# Fitting a helical minibinder to 6-carboxy-5,6,7,8-tetrahydropterin synthase

This site on 6-carboxy-5,6,7,8-tetrahydropterin synthase poses a problem of mixed chemistry. Greasy side chains lie beside histidine-rich loops, exposed backbone and charged groups, and a 63-residue minibinder must meet them all with two helices.

The target sequence is: MSWQAKRYHDISCGHRVVGHEGKCGHLHGHNYRVHFTCEADELDNLGRVIDFSEIKSKLCMWLEENWDHKMLLWEHDPVANVLIDNTTGTGDGTTLGDGIVLVPFNPTAENIAQHLVLVVGPQQLKGTGIKLRHCEVEETRKCSAVYTLRPQKNDFGQIER

The binder starts as: QTDIEMLMEAAMQPMDQMMELIKKRAKNPDGSEEEYKEFMSQMEMLMKILAIILKQIMKKLSQ

In silico complex, binder last:
């Protein structure tokens, strides 16, 4: 038995999907809506999975501080090589490269969701006992991708944590 | 393909996206507050994408 608590956060990102033959293969922007679903096997002393304000501070603000108004580019994207510039200033103490986040994956909505669940969730929720069970990444009002952390079973059919 | 040509090519879709957003907004100027915030947020991101591309083009032309 488990309980889930959910919160969403909106960011605006540029990206492209390397190798796509259509418009998604070119740099473009999305207003992403990311839904974080946290899970606990036990409620706290107030009957909560986690305080919704803690979902905001640990996950929503991580998105805001790290990805909002950034271009998410695959580190092997040839366009990233041409755009990265850690020397040209912008006038506010940052460089042109500060507007770009290199990611180790082709930044499809699916890979973004997976990274949030597998990397960002464990990092930001460390020590809480709370799991980021799944993320939904909306790229448009019509299109979203979901990654869900599934329990694995051992050879005896028992759930491994 | 030169770095300049790659950068010019990279600017085409964000420019087209901005034009489509402007046309959509012009057809429905009395949209909700939520629709206005979505328009502004996406326009801001697209303007940032283009600014980065154009500044790189200008840097490479000065070399």
């Amino acid at each position: 038995m488990s309980w889930q608590a959910k919160r969403y956060h909106d960011i605006s990102c540029g990206h492209r999907v390397v190798g796509h033959e259509g418009k998604c293969g070119h740099l473009h922007g999305h207003n992403y809506r990311v839904h974080f679903t946290c899970e606990a096997d036990e409620l706290d002393n107030l009957g909560r999975v986690i305080d919704f304000s803690e979902i905001k501070s640990k996950l929503c603000m991580w998105l805001e501080e790290n990805w909002d108004h950034k271009m998410l580019l695959w580190e092997h994207d040839p366009v990233a090589n041409v755009l990265i510039d850690n020397t040209t200033g912008t006038g506010d103490g940052t460089t042109l490269g500060d507007g770009i986040v290199l990611v180790p994956f082709n930044p499809t909505a699916e890979n973004i969701a997976q990274h949030l669940v597998l990397v960002v969730g464990p990092q930001q929720l460390k020590g809480t006992g709370i799991k980021l069970r799944h993320c939904e990444v909306e790229e448009t009002r019509k299109c979203s991708a979901v990654y869900t952390l599934r329990p694995q079973k051992n050879d005896f059919g028992q759930i491994e944590r | 393909q030169t770095d300049i040509e790659m950068l010019m090519e990279a600017a085409m879709q964000p420019m087209d996206q901005m034009m489509e957003l402007i046309k959509k907004r012009a057809k429905n100027p009395d949209g909700s507050e939520e629709e206005y915030k979505e328009f502004m947020s996406q326009m801001e991101m697209l303007m940032k994408i283009l600014a980065i591309i154009l500044k790189q083009i200008m840097k490479k032309l000065s070399q």

All structures and binding effects here are computed rather than measured, so they may be mistaken. Each mutant is made from the running best and compared with it.

## L46A

What happens when L46, in the binder's second helix, shrinks to alanine? The mutant scores below the starting design and is dropped. Leucine only grazes target G29, and alanine has no lasting contact. Binder S41 also loses its hydrogen bond to target S12, so leucine may help by positioning its neighbours.

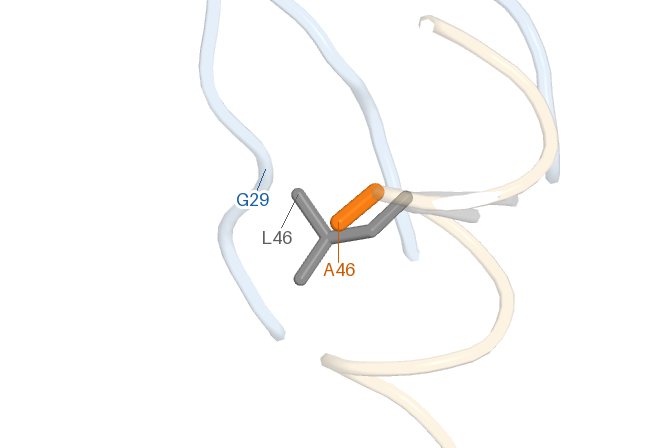
L46A beside target G29, with the old side chain gray, the new one orange and the target blue. Here and below, any dashes link polar atoms that lie close in one sampled model; the description keeps to bonds found in a majority of the models.

## Q13Y and Q42L

How does the binder fare with Q13Y in the first helix and Q42L in the second? The pair is predicted to impair binding greatly and is discarded. Q13 originally rests against target K23 and H26, while Q42 hydrogen-bonds with target G29 and N31. The mutant cannot be placed reliably, and this comparison cannot separate the two substitutions.

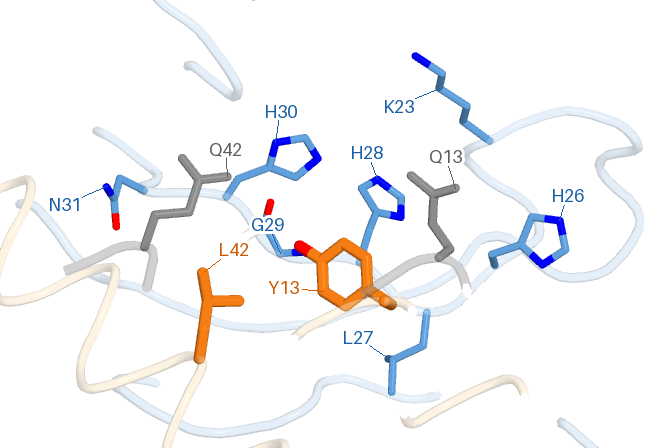
Q13Y and Q42L with target K23 and H26 through N31.

## I49S

What does serine do in place of the binder's I49? I49S scores far below the starting design, which stays. Isoleucine lies against target G14 and M71, whereas the mutant has no dependable placement. A small hydroxyl group is probably a poor partner for that nonpolar patch.

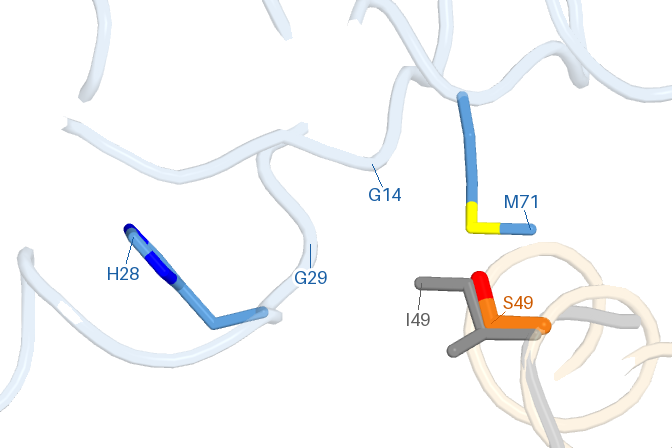
I49S laid onto the earlier pose, near target G14, H28, G29 and M71.

## M12Q and Q42E

What follows from combining M12Q with Q42E? Binding is predicted to improve, and this mutant becomes the running best. Binder position 12 has no steady target contact either way. E42 gives up glutamine's hydrogen bonds and only brushes target S12, G29 and N31, while binder S41 gains a backbone hydrogen bond to target H69. These shifts do not clearly explain the gain or show which substitution supplies it.

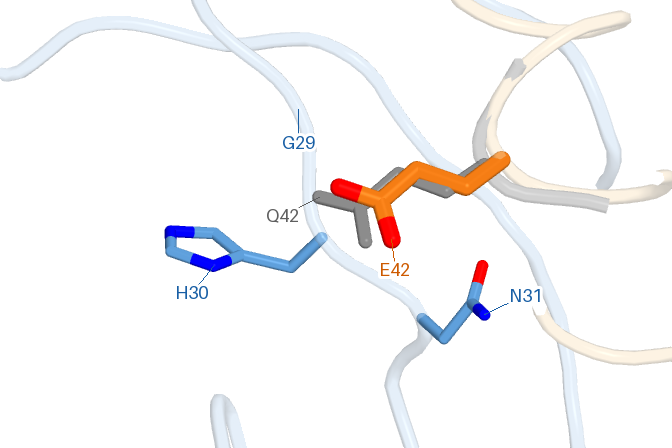
Q42E beside target G29, H30 and N31.

## E42L

And if the new glutamate becomes leucine? E42L scores above the running best and is carried forward with Q12. Where glutamate skims the surface, leucine settles against target G29 and H30, suggesting that this spot favors nonpolar contact over a charge. It also casts suspicion on Q13Y in the earlier pair, although that mutant lacked M12Q.

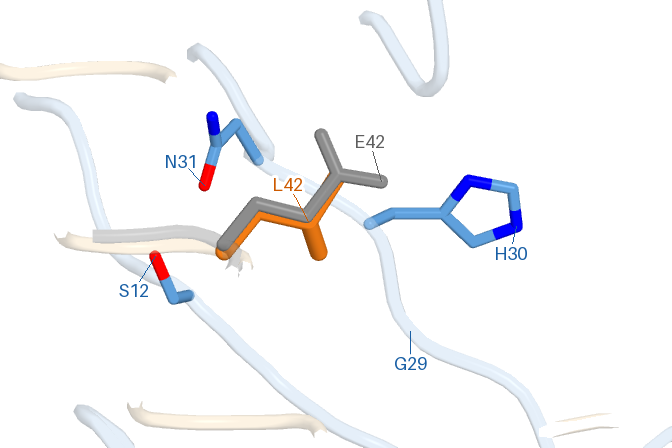
E42L among target S12, G29, H30 and N31.

## A10L

What comes of enlarging A10, in the binder's first helix, to leucine? Predicted binding is about unchanged, so alanine stays. Leucine turns a faint touch on target L27 into contact with both L27 and V79. The added contacts bring no evident benefit, for reasons the structure leaves open.

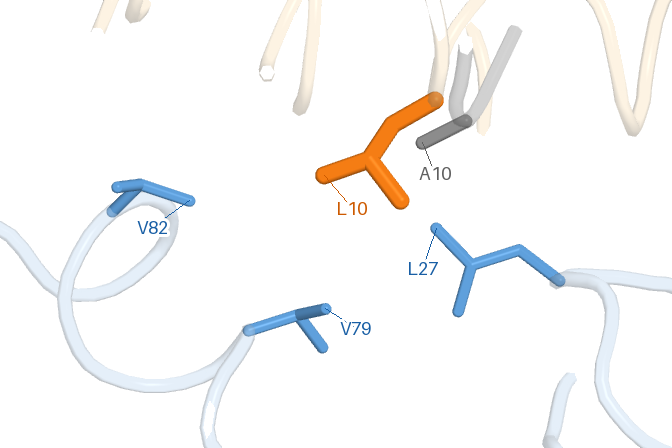
A10L near target L27, V79 and V82.

## S41M

How does the second helix respond to S41M? The mutant scores far below the running best and is set aside. Serine hydrogen-bonds to target S12 and H69. Methionine spreads across target S12, C13, G29 and H69, but the binder shifts and its L42 leaves target G29 and H30. The longer side chain seems to need more room than the original arrangement offers.

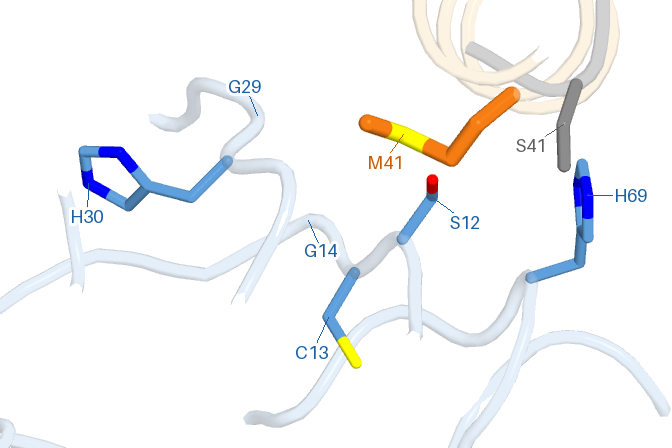
S41M with the old binder laid onto the new pose, near target S12, C13, G29 and H69.

## D3W

What about tryptophan in place of D3, near the binder's N terminus? D3W is predicted to impair binding severely, so aspartate remains. D3 touches target V82, and the mutant's position on the target is uncertain. Although valine might seem a natural partner for tryptophan, the ring may be too bulky, or the helix may miss the stabilizing negative charge near its start.

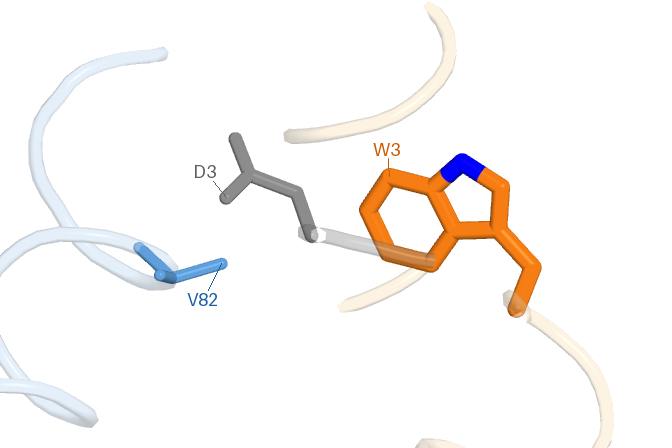
D3W laid onto the earlier pose beside target V82.

## L7A and E44R

Where does L7A together with E44R leave the design? It scores far below the running best, and neither substitution is kept. Binder L7 covers target V82 and L83, and binder E44 hydrogen-bonds to target H69. No trustworthy complex emerges for the mutant. Lost hydrophobic cover, the reversed charge or both could be responsible.

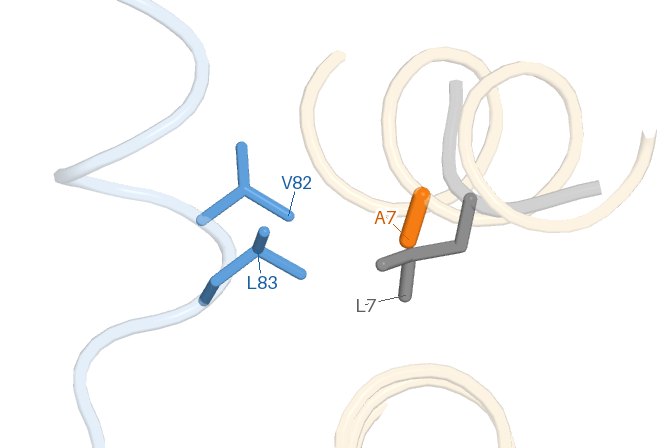
L7A opposite target V82 and L83.

## S41A

What if the binder's S41 becomes alanine? S41A is predicted to impair binding, and serine is retained. The hydrogen bonds to target S12 and H69 give way to glancing contacts. Read alongside S41M, this suggests that the position needs both small size and a hydroxyl group.

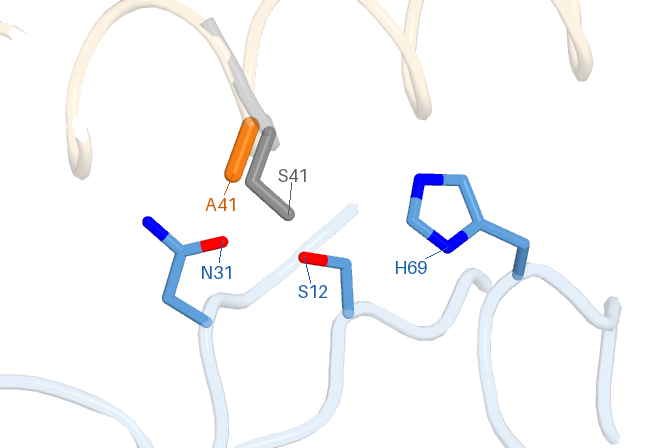
S41A near target S12, N31 and H69.

## P14L

How does leucine compare with proline at binder position 14? P14L scores above the running best and joins Q12 and L42. Both side chains lean on target L27, but now binder A10 also meets that residue, binder Q13 hydrogen-bonds to its backbone, and binder M6 reaches target P78. Leucine restores the backbone NH that proline lacks, and this together with its shape may seat the first helix better.

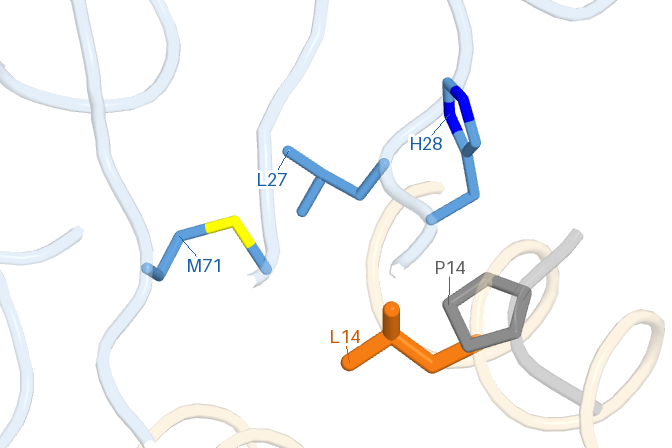
P14L beside target L27, H28 and M71.

## E38V

What is the effect of E38V in the second helix? Predicted binding suffers greatly, so glutamate stays. E38 makes a salt bridge with target R141 and a backbone hydrogen bond with target N31. Valine instead rests against target H30 and N31 in a shifted complex. The charge pair probably helps hold the helix in register.

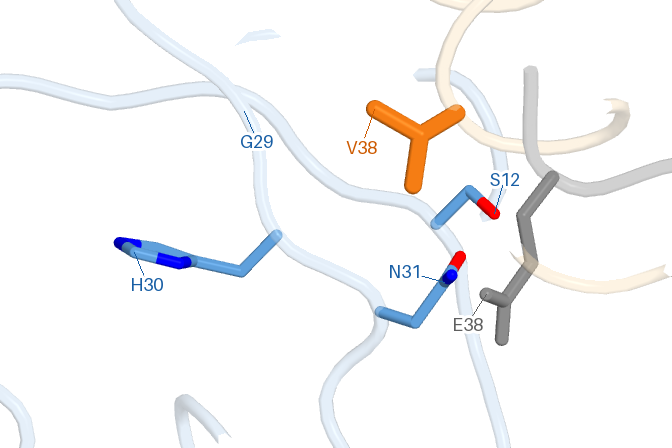
E38V with the old binder laid onto the new pose, near target S12, G29, H30 and N31.

## L14V

What happens when the binder's L14 becomes valine? L14V scores far below the running best and is dropped. Leucine contacts target L27, while the mutant finds no convincing placement. Since proline is tolerated here, neither size nor helix preference alone explains this. Valine's branching next to the backbone may fit poorly.

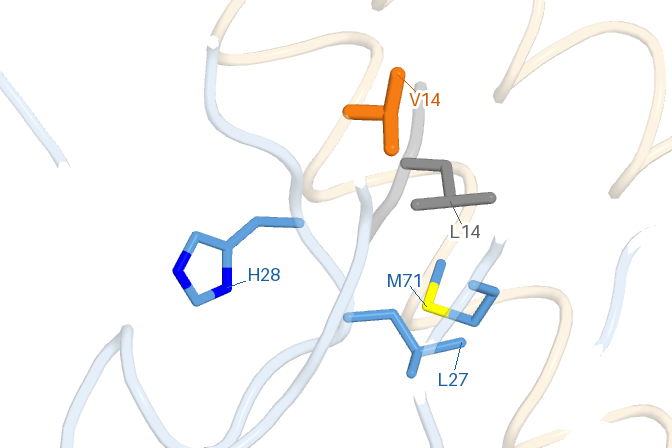
L14V laid onto the earlier pose, near target L27, H28 and M71.

## I53V

How does valine fare in place of the binder's I53? I53V scores about level with the running best and is not adopted. Isoleucine lightly touches target L27 and L83, and valine sits against L83. This position appears to accept either nonpolar side chain.

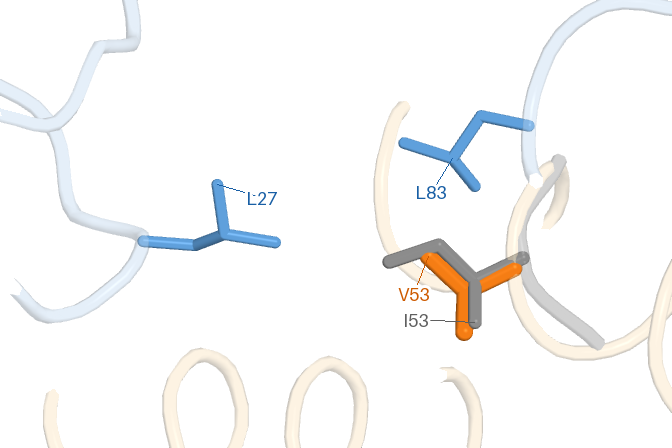
I53V beside target L27 and L83.

## E44D and K48I

What do E44D and K48I do together in the second helix? They are predicted to impair binding sharply and are discarded. E44 by now only brushes target H69, while K48 hydrogen-bonds to that residue's backbone, close to the like charge of target K70. The mutant cannot be positioned with confidence. Losing the bond may outweigh any relief from repulsion, but the shorter acid could also matter.

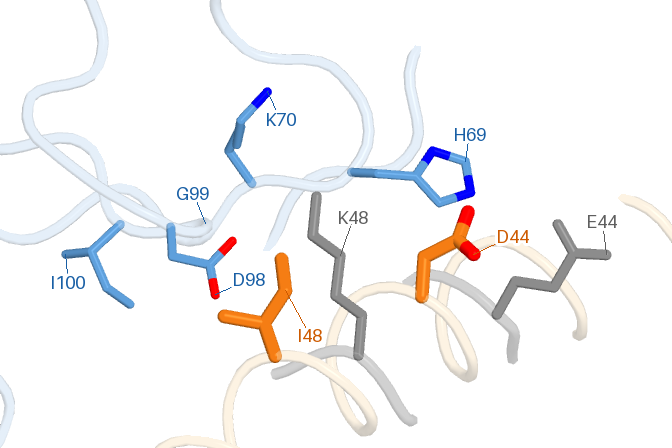
E44D and K48I laid onto the earlier pose, near target H69, K70, D98 and G99.

## M6I and E44G

How does the pairing of M6I and E44G turn out? It scores far below the running best, which stands. Binder M6 spans target P78, V79 and V82, binder E44 grazes target H69, and the mutant's placement is unresolved. Isoleucine may lack methionine's reach, and glycine may loosen the second helix, but neither effect is isolated.

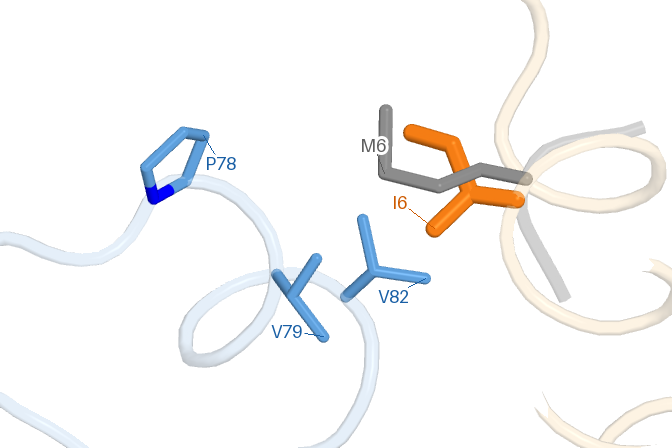
M6I opposite target P78, V79 and V82.

## E34K

What does reversing a binder charge with E34K achieve? It is predicted to impair binding heavily, so E34 remains. Glutamate sits near target D10, a like charge, and forms a salt bridge with target R33. With lysine, no reliable arrangement appears. Attraction to the arginine seems to matter more than repulsion from the aspartate.

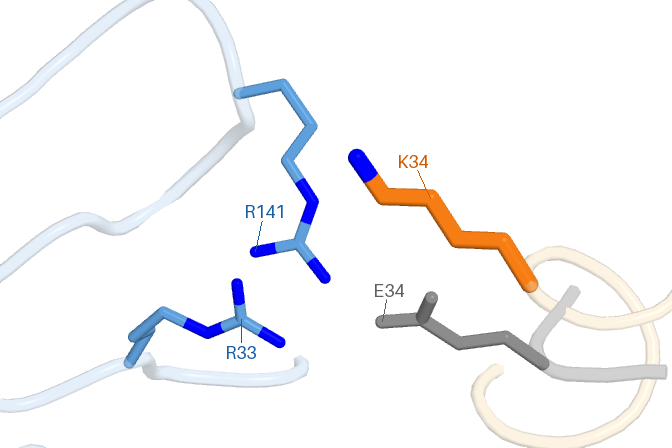
E34K laid onto the earlier pose, near target R33 and R141.

## L7H and K59F

What results from L7H and K59F, near opposite ends of the binder chain? The mutant scores below the running best and is not kept. H7 preserves leucine's contacts with target V82 and L83, while F59 loses lysine's salt bridge to target D85 and finds no steady partner. The lost charge pair is a plausible cause, though a more polar residue on the greasy patch may contribute.

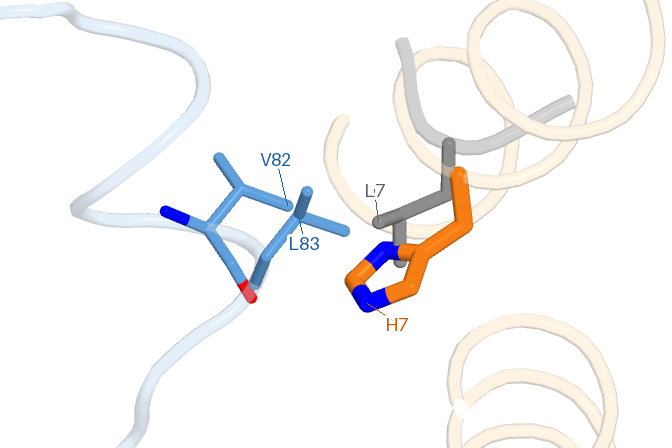
L7H against target V82 and L83.

## What this target wants from a binder

The best design carries M12Q, Q42L and P14L, and it scores far above the start with a confidently modelled interface.

Its sequence is: QTDIEMLMEAAQQLMDQMMELIKKRAKNPDGSEEEYKEFMSLMEMLMKILAIILKQIMKKLSQ

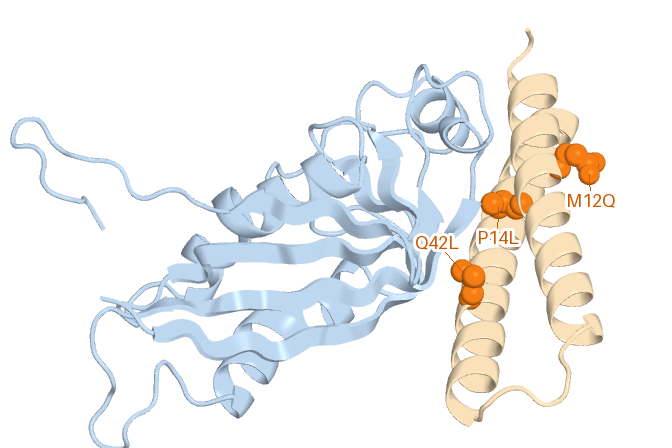
The final complex, with the target pale blue, the binder pale orange and the side chains that differ from the start as orange spheres.

The predictions favor well-fitted nonpolar side chains at the centre: binder L14 against target L27, binder L42 against target G29 and H30, and binder I49 against target M71. Binder M45, never varied, covers target S12 through G14 and H69. Binder M6 and L7 cover the target helix around V82, though they are only changed in paired substitutions.

Around this centre, the predictions favor specific polar partners. These are a small hydroxyl at binder position 41 for target S12, and acids at binder positions 34 and 38 for target R33 and R141. Less certainly, they favor lysines at binder positions 48 and 59 for the target's H69 backbone and D85.

They disfavor proline and especially valine at binder position 14, bulky replacements at 3 or 41, small ones at 46 or 49, and the removal of salt bridges. Extra nonpolar contact alone is not enough, and appears to help predicted binding only where it leaves those polar anchors in place.